The target is a C40 family peptidase from Acidobacteriota: MIELYKRFLGLPYTWGGTSSFGYDCSGFTQMLVRRGGVQMPRDAQPQADWEGQQKVEKSGLQSGDLLYFGASAKKITHTGFYIGNGEFIHSTTSDMPVIQISRLDDEKWTKLLVGCRRWKR

The starting nanobody, numbered sequentially along its chain, is: QVQLVESGGGLVQAGGSLRLSCAASRSLSSFIFMGWYRQAPGKQRELVADIILGTLIYYADSVKGRFTIARDNAKNTAYLQMNSLKPEDTAVYYCNALLNTPYGEELWGQGTQVTVSS

The predicted pose of the binder on its target:
Amino acid sequence: MIELYKRFLGLPYTWGGTSSFGYDCSGFTQMLVRRGGVQMPRDAQPQADWEGQQKVEKSGLQSGDLLYFGASAKKITHTGFYIGNGEFIHSTTSDMPVIQISRLDDEKWTKLLVGCRRWKR
Amino acid sequence: QVQLVESGGGLVQAGGSLRLSCAASRSLSSFIFMGWYRQAPGKQRELVADIILGTLIYYADSVKGRFTIARDNAKNTAYLQMNSLKPEDTAVYYCNALLNTPYGEELWGQGTQVTVSS
Repeated sequence: MIELYKRFLGLPYTWGGTSSFGYDCSGFTQMLVRRGGVQMPRDAQPQADWEGQQKVEKSGLQSGDLLYFGASAKKITHTGFYIGNGEFIHSTTSDMPVIQISRLDDEKWTKLLVGCRRWKR
Repeated sequence: QVQLVESGGGLVQAGGSLRLSCAASRSLSSFIFMGWYRQAPGKQRELVADIILGTLIYYADSVKGRFTIARDNAKNTAYLQMNSLKPEDTAVYYCNALLNTPYGEELWGQGTQVTVSS
């Protein structure tokens, strides 16, 4: 494996979420799902629309499911990886451009959740 | 600098067992994931087993039921217990992890050879 910061990217580490110095939201979920042997689309909207994932209800979430956030199911702007107990891990710039754990029952995220998906694993 | 050091490879007869170790120079809570890839001669590197956030576990279909990934947080070490080994498991096994930092630094060990004779 090529080291991310040495091989892919002479890029500055100020590239928030799109480089070896950080991931954007869908690059992060793509990378995690690749660790499960599945290659999904690069961007969040195509991921949510991809037939390689099945729709699941919020009440049926399991660890490893993907969460999609936005104004509607057709205007997705963010995604995260569900880790159980109401928590998800994601790369976001909302507070700090870092990989973070957030809660689904925080009003900010509750308002924006528009889809839950399960990739075949 | 954070380092991963794997050990425990070797030569074993088919049906035998080996345990690989991957010692990290930092607490395992510092990693988003930690696991193993393997690469046989002339083949692409393939993911074998992974622990995501210390709790979510993935196994490749070819090793399910035979391999078990585990960790020892006190020793900063992850383990791959490999049972019922087959000649097809012959490969160089690489420890791999992703740091939980804004930059998401991915780390690789130097690899350890596993050879399974028939």

Every structure and effect described here comes from computational prediction, and none has been confirmed by experiment.

Round 1 makes Y58F+N100L+P102A, and predicted binding is greatly improved over the starting nanobody, which has no reliable placement on the target. In CDR2, F58 rests against target G36 and G37. In CDR3, L100 meets target I101, and A102 forms a backbone-to-backbone hydrogen bond with target I99. The less polar side chains at 58 and 100 plausibly suit these surfaces, though no mutation can be credited alone. This becomes the working design.

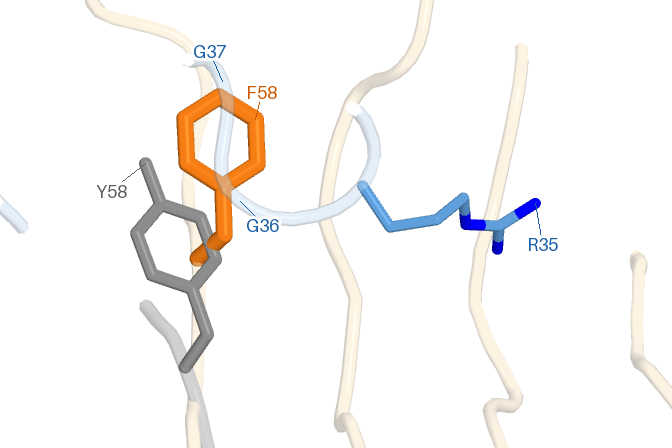
Y58F beside target R35, G36 and G37, with the old side chain gray, the new one orange and target residues blue. In every panel, a dashed line is a polar contact in that particular model; the discussion ignores those that don't recur across predictions.

Round 2, F33L+F58Y+N96I, comes out far behind in the prediction. In the working design, F33 in CDR1 lies against target M31, L32 and R35, F58 covers target G36 and G37, and N96 in CDR3 hydrogen-bonds to target R35. The variant cannot be placed with confidence. Leucine lacks the broad ring and isoleucine's side chain cannot hydrogen-bond, but any of the three mutations could be responsible.

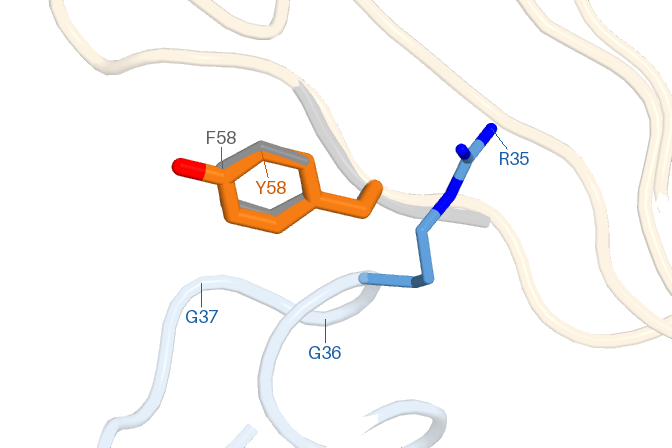
F58Y laid onto the earlier pose, near target R35, G36 and G37.

Round 3 tries D50Q, and predicted binding is sharply reduced. D50 in CDR2 forms a salt bridge with target R35, whereas neutral glutamine only touches it. The binder shifts and its E106 pairs with that arginine instead, which suggests that the location of the negative charge matters.

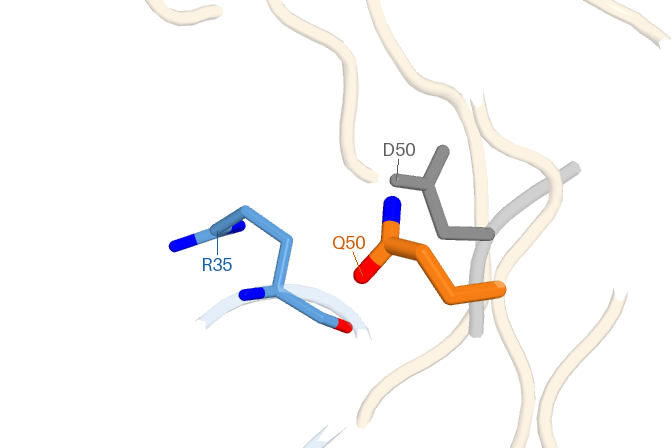
D50Q next to target R35.

In round 4, L98M+Y103R scores above the working design and replaces it. Within CDR3, L98 only grazes target F28 and M31, while the longer, flexible M98 settles against target M31. Y103 lies against target M96, but R103 merely brushes target S20 and I99, and binder L100 loses its contact with target I101. Better packing at 98 may outweigh these losses, although the mutations are not tested separately.

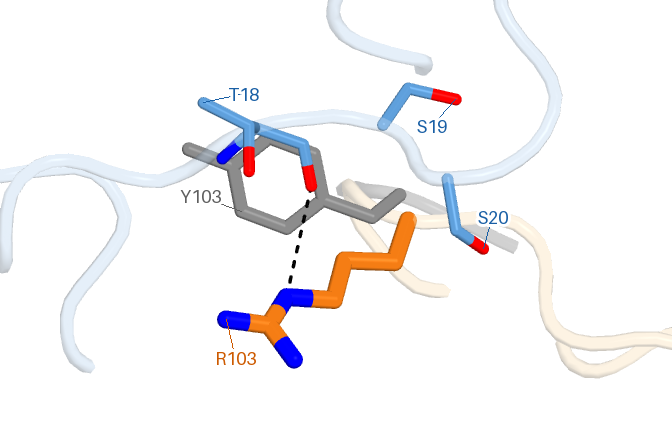
Y103R near target T18, S19 and S20, with the old binder laid onto the new pose.

Round 5, F58H+R103I, leaves predicted binding essentially unchanged. H58 keeps a ring against target G36 and G37 and adds a hydrogen bond to the G36 backbone. I103, like the arginine before it, only skims the target, and binder L100 regains target I101. The added contacts bring no net benefit, and neither mutation is kept.

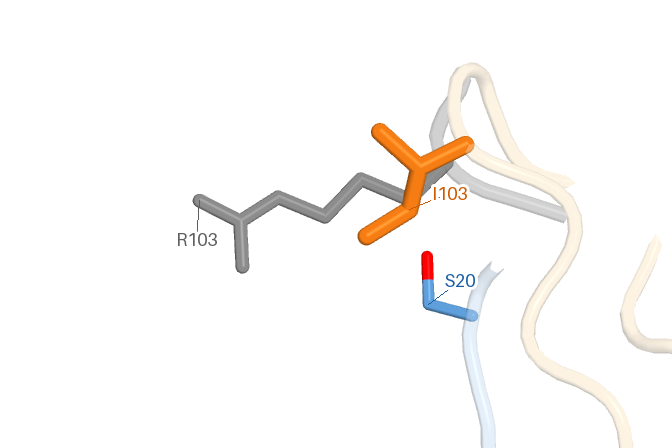
R103I near target S20, with the old binder laid onto the new pose.

Round 6 makes F33L+L56T and scores far below the working design. F33 normally lies against target M31 and R35, and L56 in CDR2 against target F81. With both side chains smaller, no dependable pose emerges. Lost hydrophobic packing is a likely cause, but F33L again comes with another change, so its share is uncertain.

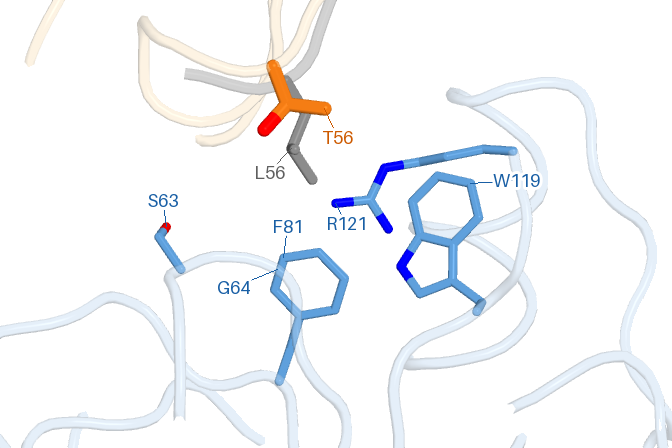
L56T laid onto the earlier pose, among target S63, G64, F81, W119 and R121.

With S29K in round 7, predicted binding stays about the same. Neither serine nor lysine at this CDR1 position holds a lasting contact, which probably explains why the added charge is tolerated. Binder L100 again reaches target I101, but the mutation is not carried forward.

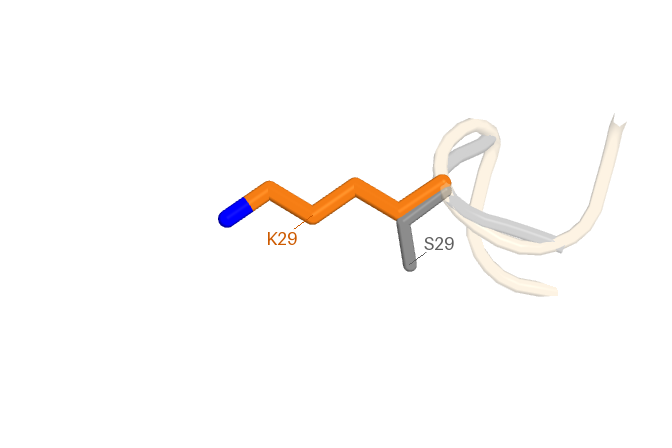
S29K, with the old binder laid onto the new pose and no target residue close enough to draw.

Round 8 tests F33D, and predicted binding is greatly reduced. The ring against target M31 and R35 is gone, and the binder has no convincing placement. Aspartate could in principle pair with the arginine, but this position appears to need a broad nonpolar face instead.

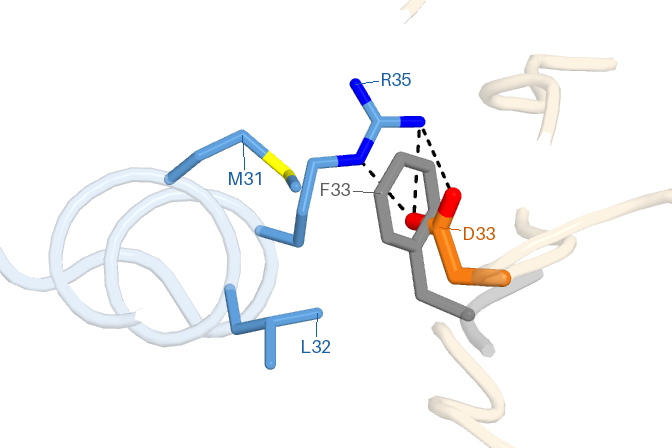
F33D with target M31, L32 and R35.

Round 9, L53I, comes out ahead in the prediction and joins the working design. Both side chains at this CDR2 position sit against target F81 and I83, while elsewhere binder L100 recovers target I101. That recovery brings no net gain in rounds 5 and 7, so the contacts do not readily explain the result. Isoleucine's branching near the backbone may simply fit better.

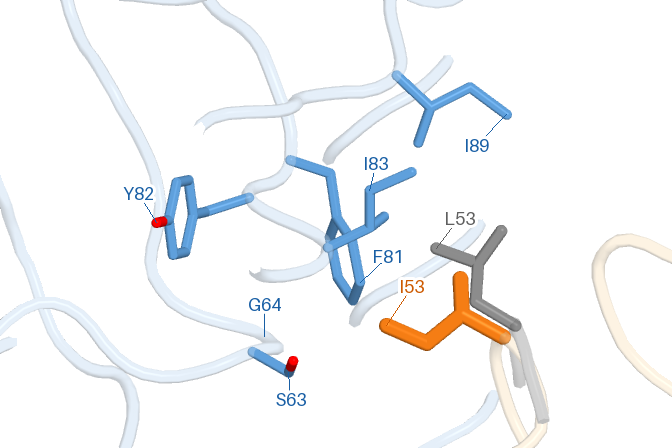
L53I among target residues including F81, I83 and I89.

Round 10 combines S30D+A102P and scores level with the working design, which stays as it is. Position 30 in CDR1 has no stable contact before or after. P102 preserves the backbone hydrogen bond with target I99. Since proline has no amide hydrogen, the binder presumably supplies the carbonyl to that bond.

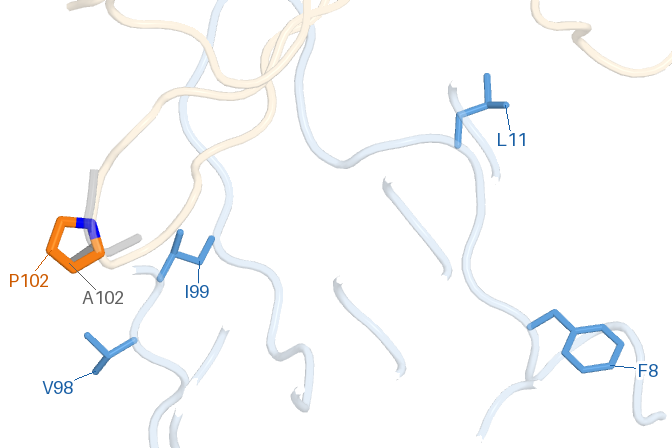
A102P near target F8, L11, V98 and I99.

Round 11 takes S30D alone, and predicted binding is again effectively unchanged. The pose moves, but aspartate engages the target no more than serine does, and the mutation is set aside. Together with round 10, this suggests that A102P is also roughly neutral.

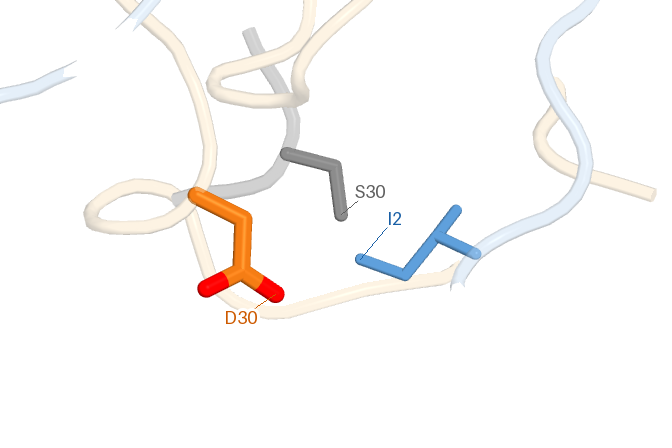
S30D with target I2.

In round 12, F33Y+A102R+R103Y falls far behind in the prediction. Y33 loses the phenylalanine's hold on target M31, L32 and R35. R102 only brushes target V98 and I99, without the backbone hydrogen bond, and Y103 makes no lasting contact. Binder Y37 also leaves target R35. The hydroxyl at 33 or the bulky charge at 102 could be hard to accommodate, but their effects cannot be separated.

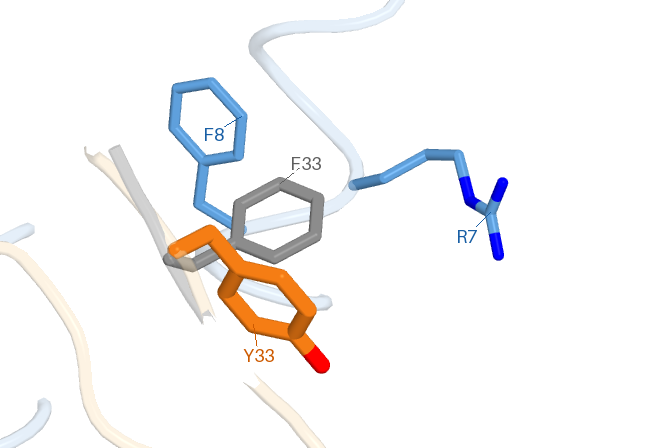
F33Y near target R7 and F8, with the old binder laid onto the new pose.

Round 13 introduces I32W, and predicted binding drops steeply. I32 in CDR1 nestles among target F28, L32, I89 and I99, a hydrophobic patch formed by helix and strand residues. With tryptophan there is no reliable pose, most likely because its double ring is too large for the space.

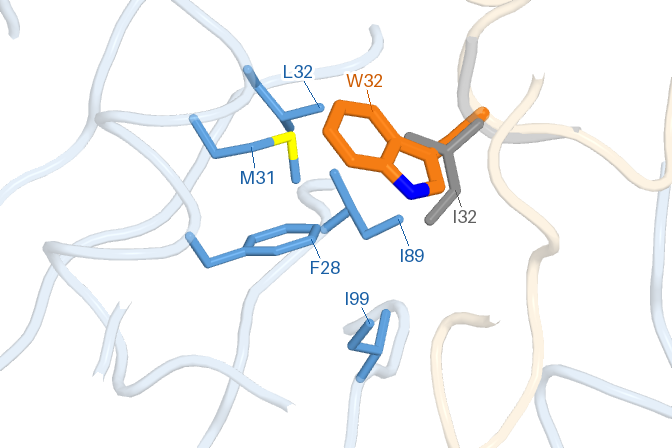
I32W laid onto the earlier pose, among target F28, M31, L32, I89 and I99.

Round 14, M34D, scores below the working design. M34 in CDR1 only grazes target R35, and aspartate has no steady contact. The binder shifts, bringing its I52 against target L32. This methionine usually points into a nanobody's core, so a charge here may disturb the support for neighboring I32 and F33.

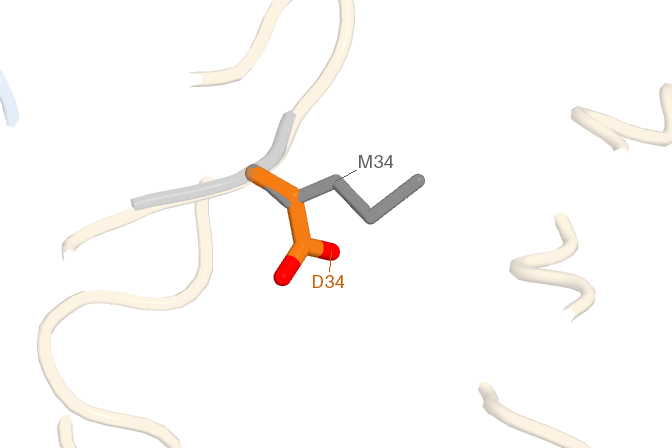
M34D, with no target residue close enough to draw.

Round 15 pairs I52G+F58W, and predicted binding is much reduced. I52 in CDR2 spans target R35 and F81, and glycine gives up both. W58 still covers target G36 and G37 and also reaches R35, but the pose moves and binder Y37 loses that arginine. The missing isoleucine is a plausible cause, though crowding by tryptophan cannot be excluded.

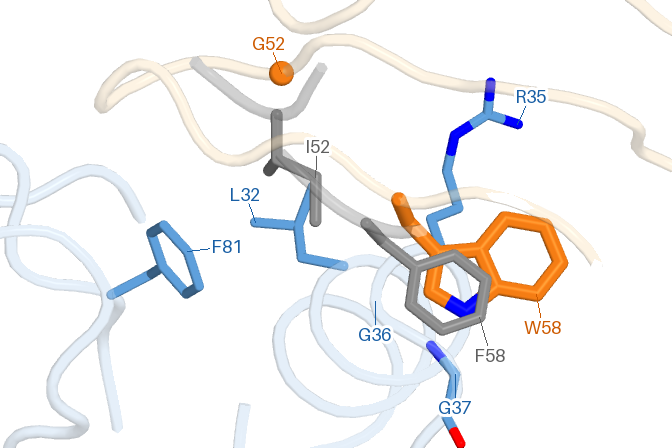
I52G+F58W with target L32, R35, G36, G37 and F81.

With T55D in round 16, predicted binding is improved, and the mutation enters the working design. T55 in CDR2 lightly touches target S63, while D55 has no stable contact, so the benefit seems indirect. As the pose shifts, the backbone of binder G54 gains a hydrogen bond to target S63, and binder I53 trades target F81 for I89. Packing is lost between binder F33 and target L32, and between binder Y37 and target R35. Aspartate often suits tight turns and may favor this loop arrangement.

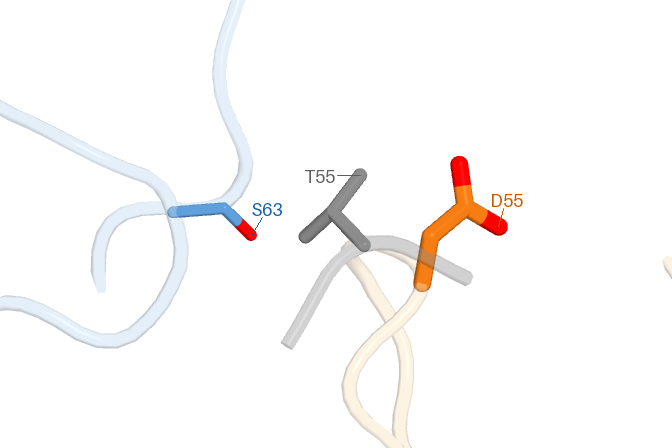
T55D beside target S63.

Round 17, A102M, makes no real difference to predicted binding and is not retained. Methionine adds packing against target V98 and keeps the backbone hydrogen bond with target I99. Alanine, proline and methionine all preserve that bond and fare alike, suggesting that the backbone does the work here.

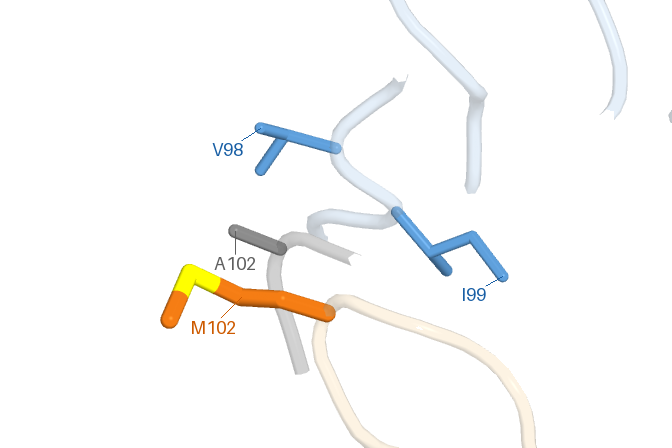
A102M with target V98 and I99.

Round 18 makes L56S, which comes out far behind in the prediction. L56 lies against target S63 and F81, whereas serine only skims target R7 in a shifted pose, and binder L100 loses target I101. In line with round 6, a small polar side chain seems unable to replace leucine against the target's aromatic ring.

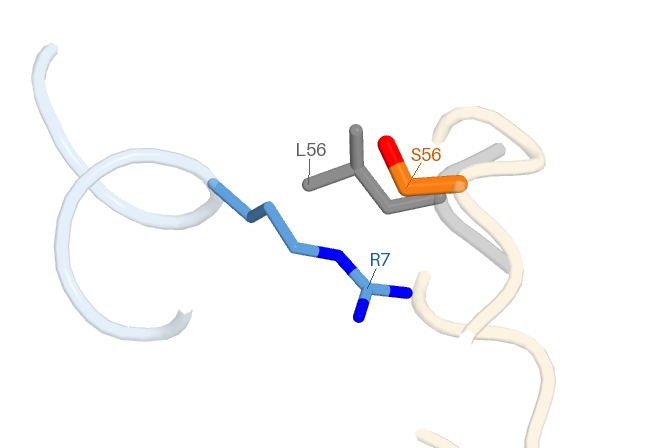
L56S near target R7, with the old binder laid onto the new pose.

In round 19, G54M reduces predicted binding. The backbone hydrogen bond to target S63 disappears, and methionine finds no steady partner. In the altered pose, binder L56 leaves target S63, binder I53 returns from target I89 to F81, and binder I32 and F33 gain target L32. This undoes much of round 16's rearrangement, perhaps because the turn needs glycine's backbone freedom.

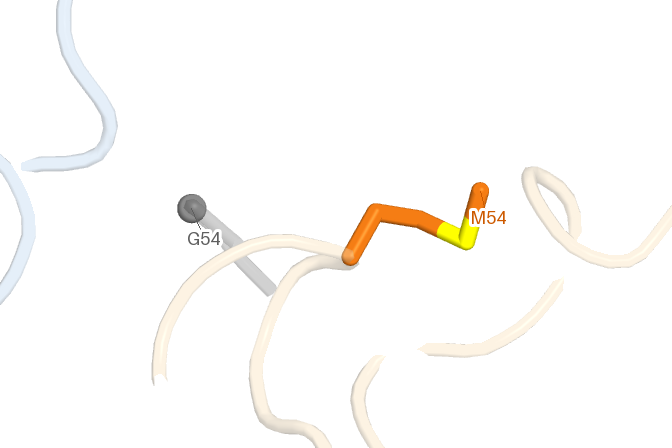
G54M, with the old binder laid onto the new pose and no target residue close enough to draw.

The best design is the working design from round 16, carrying L53I+T55D+Y58F+L98M+N100L+P102A+Y103R. Its interface is confidently modelled, and its predicted binding is far better than that of the starting nanobody: QVQLVESGGGLVQAGGSLRLSCAASRSLSSFIFMGWYRQAPGKQRELVADIIIGDLIFYADSVKGRFTIARDNAKNTAYLQMNSLKPEDTAVYYCNAMLLTARGEELWGQGTQVTVSS

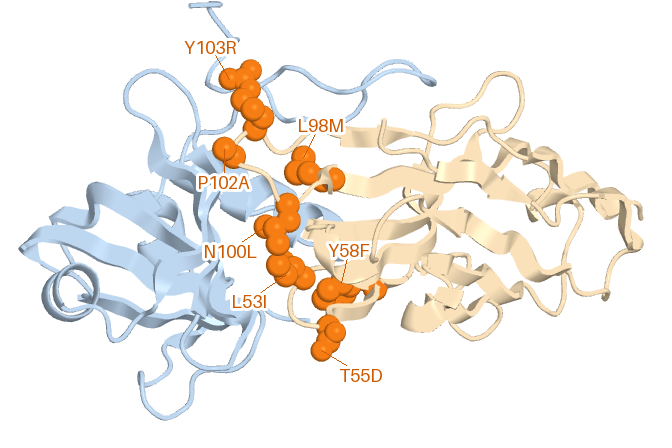
The final complex, with the target pale blue, the binder pale orange and side chains that differ from the start as orange spheres.

The predictions favor a binder that surrounds target R35 and covers the hydrophobic surface beside it. Binder D50 supplies the salt bridge, Y37 and N96 add hydrogen bonds, and F33, L47 and I52 pack around the arginine. Medium-sized nonpolar side chains suit the neighboring surface: I32 against target F28, I89 and I99, I53 against target I83 and I89, L56 against target F81, M98 against target M31, and L100 against target I101. At binder position 58, phenylalanine or apparently histidine serves beside target G36. Backbone hydrogen bonds complete the interface, from position 102 to target I99 and from G54 to target S63, the latter seemingly helped by D55.

The predictions disfavor neutralizing binder D50, enlarging I32 to tryptophan, putting an acid at 33 or 34, making 56 small and polar, or giving 54 a bulky side chain. Every variant that replaces F33 falls far behind, so phenylalanine is the safest choice there. Binder positions 29, 30 and 103 look more tolerant, as does 102 while its backbone bond survives.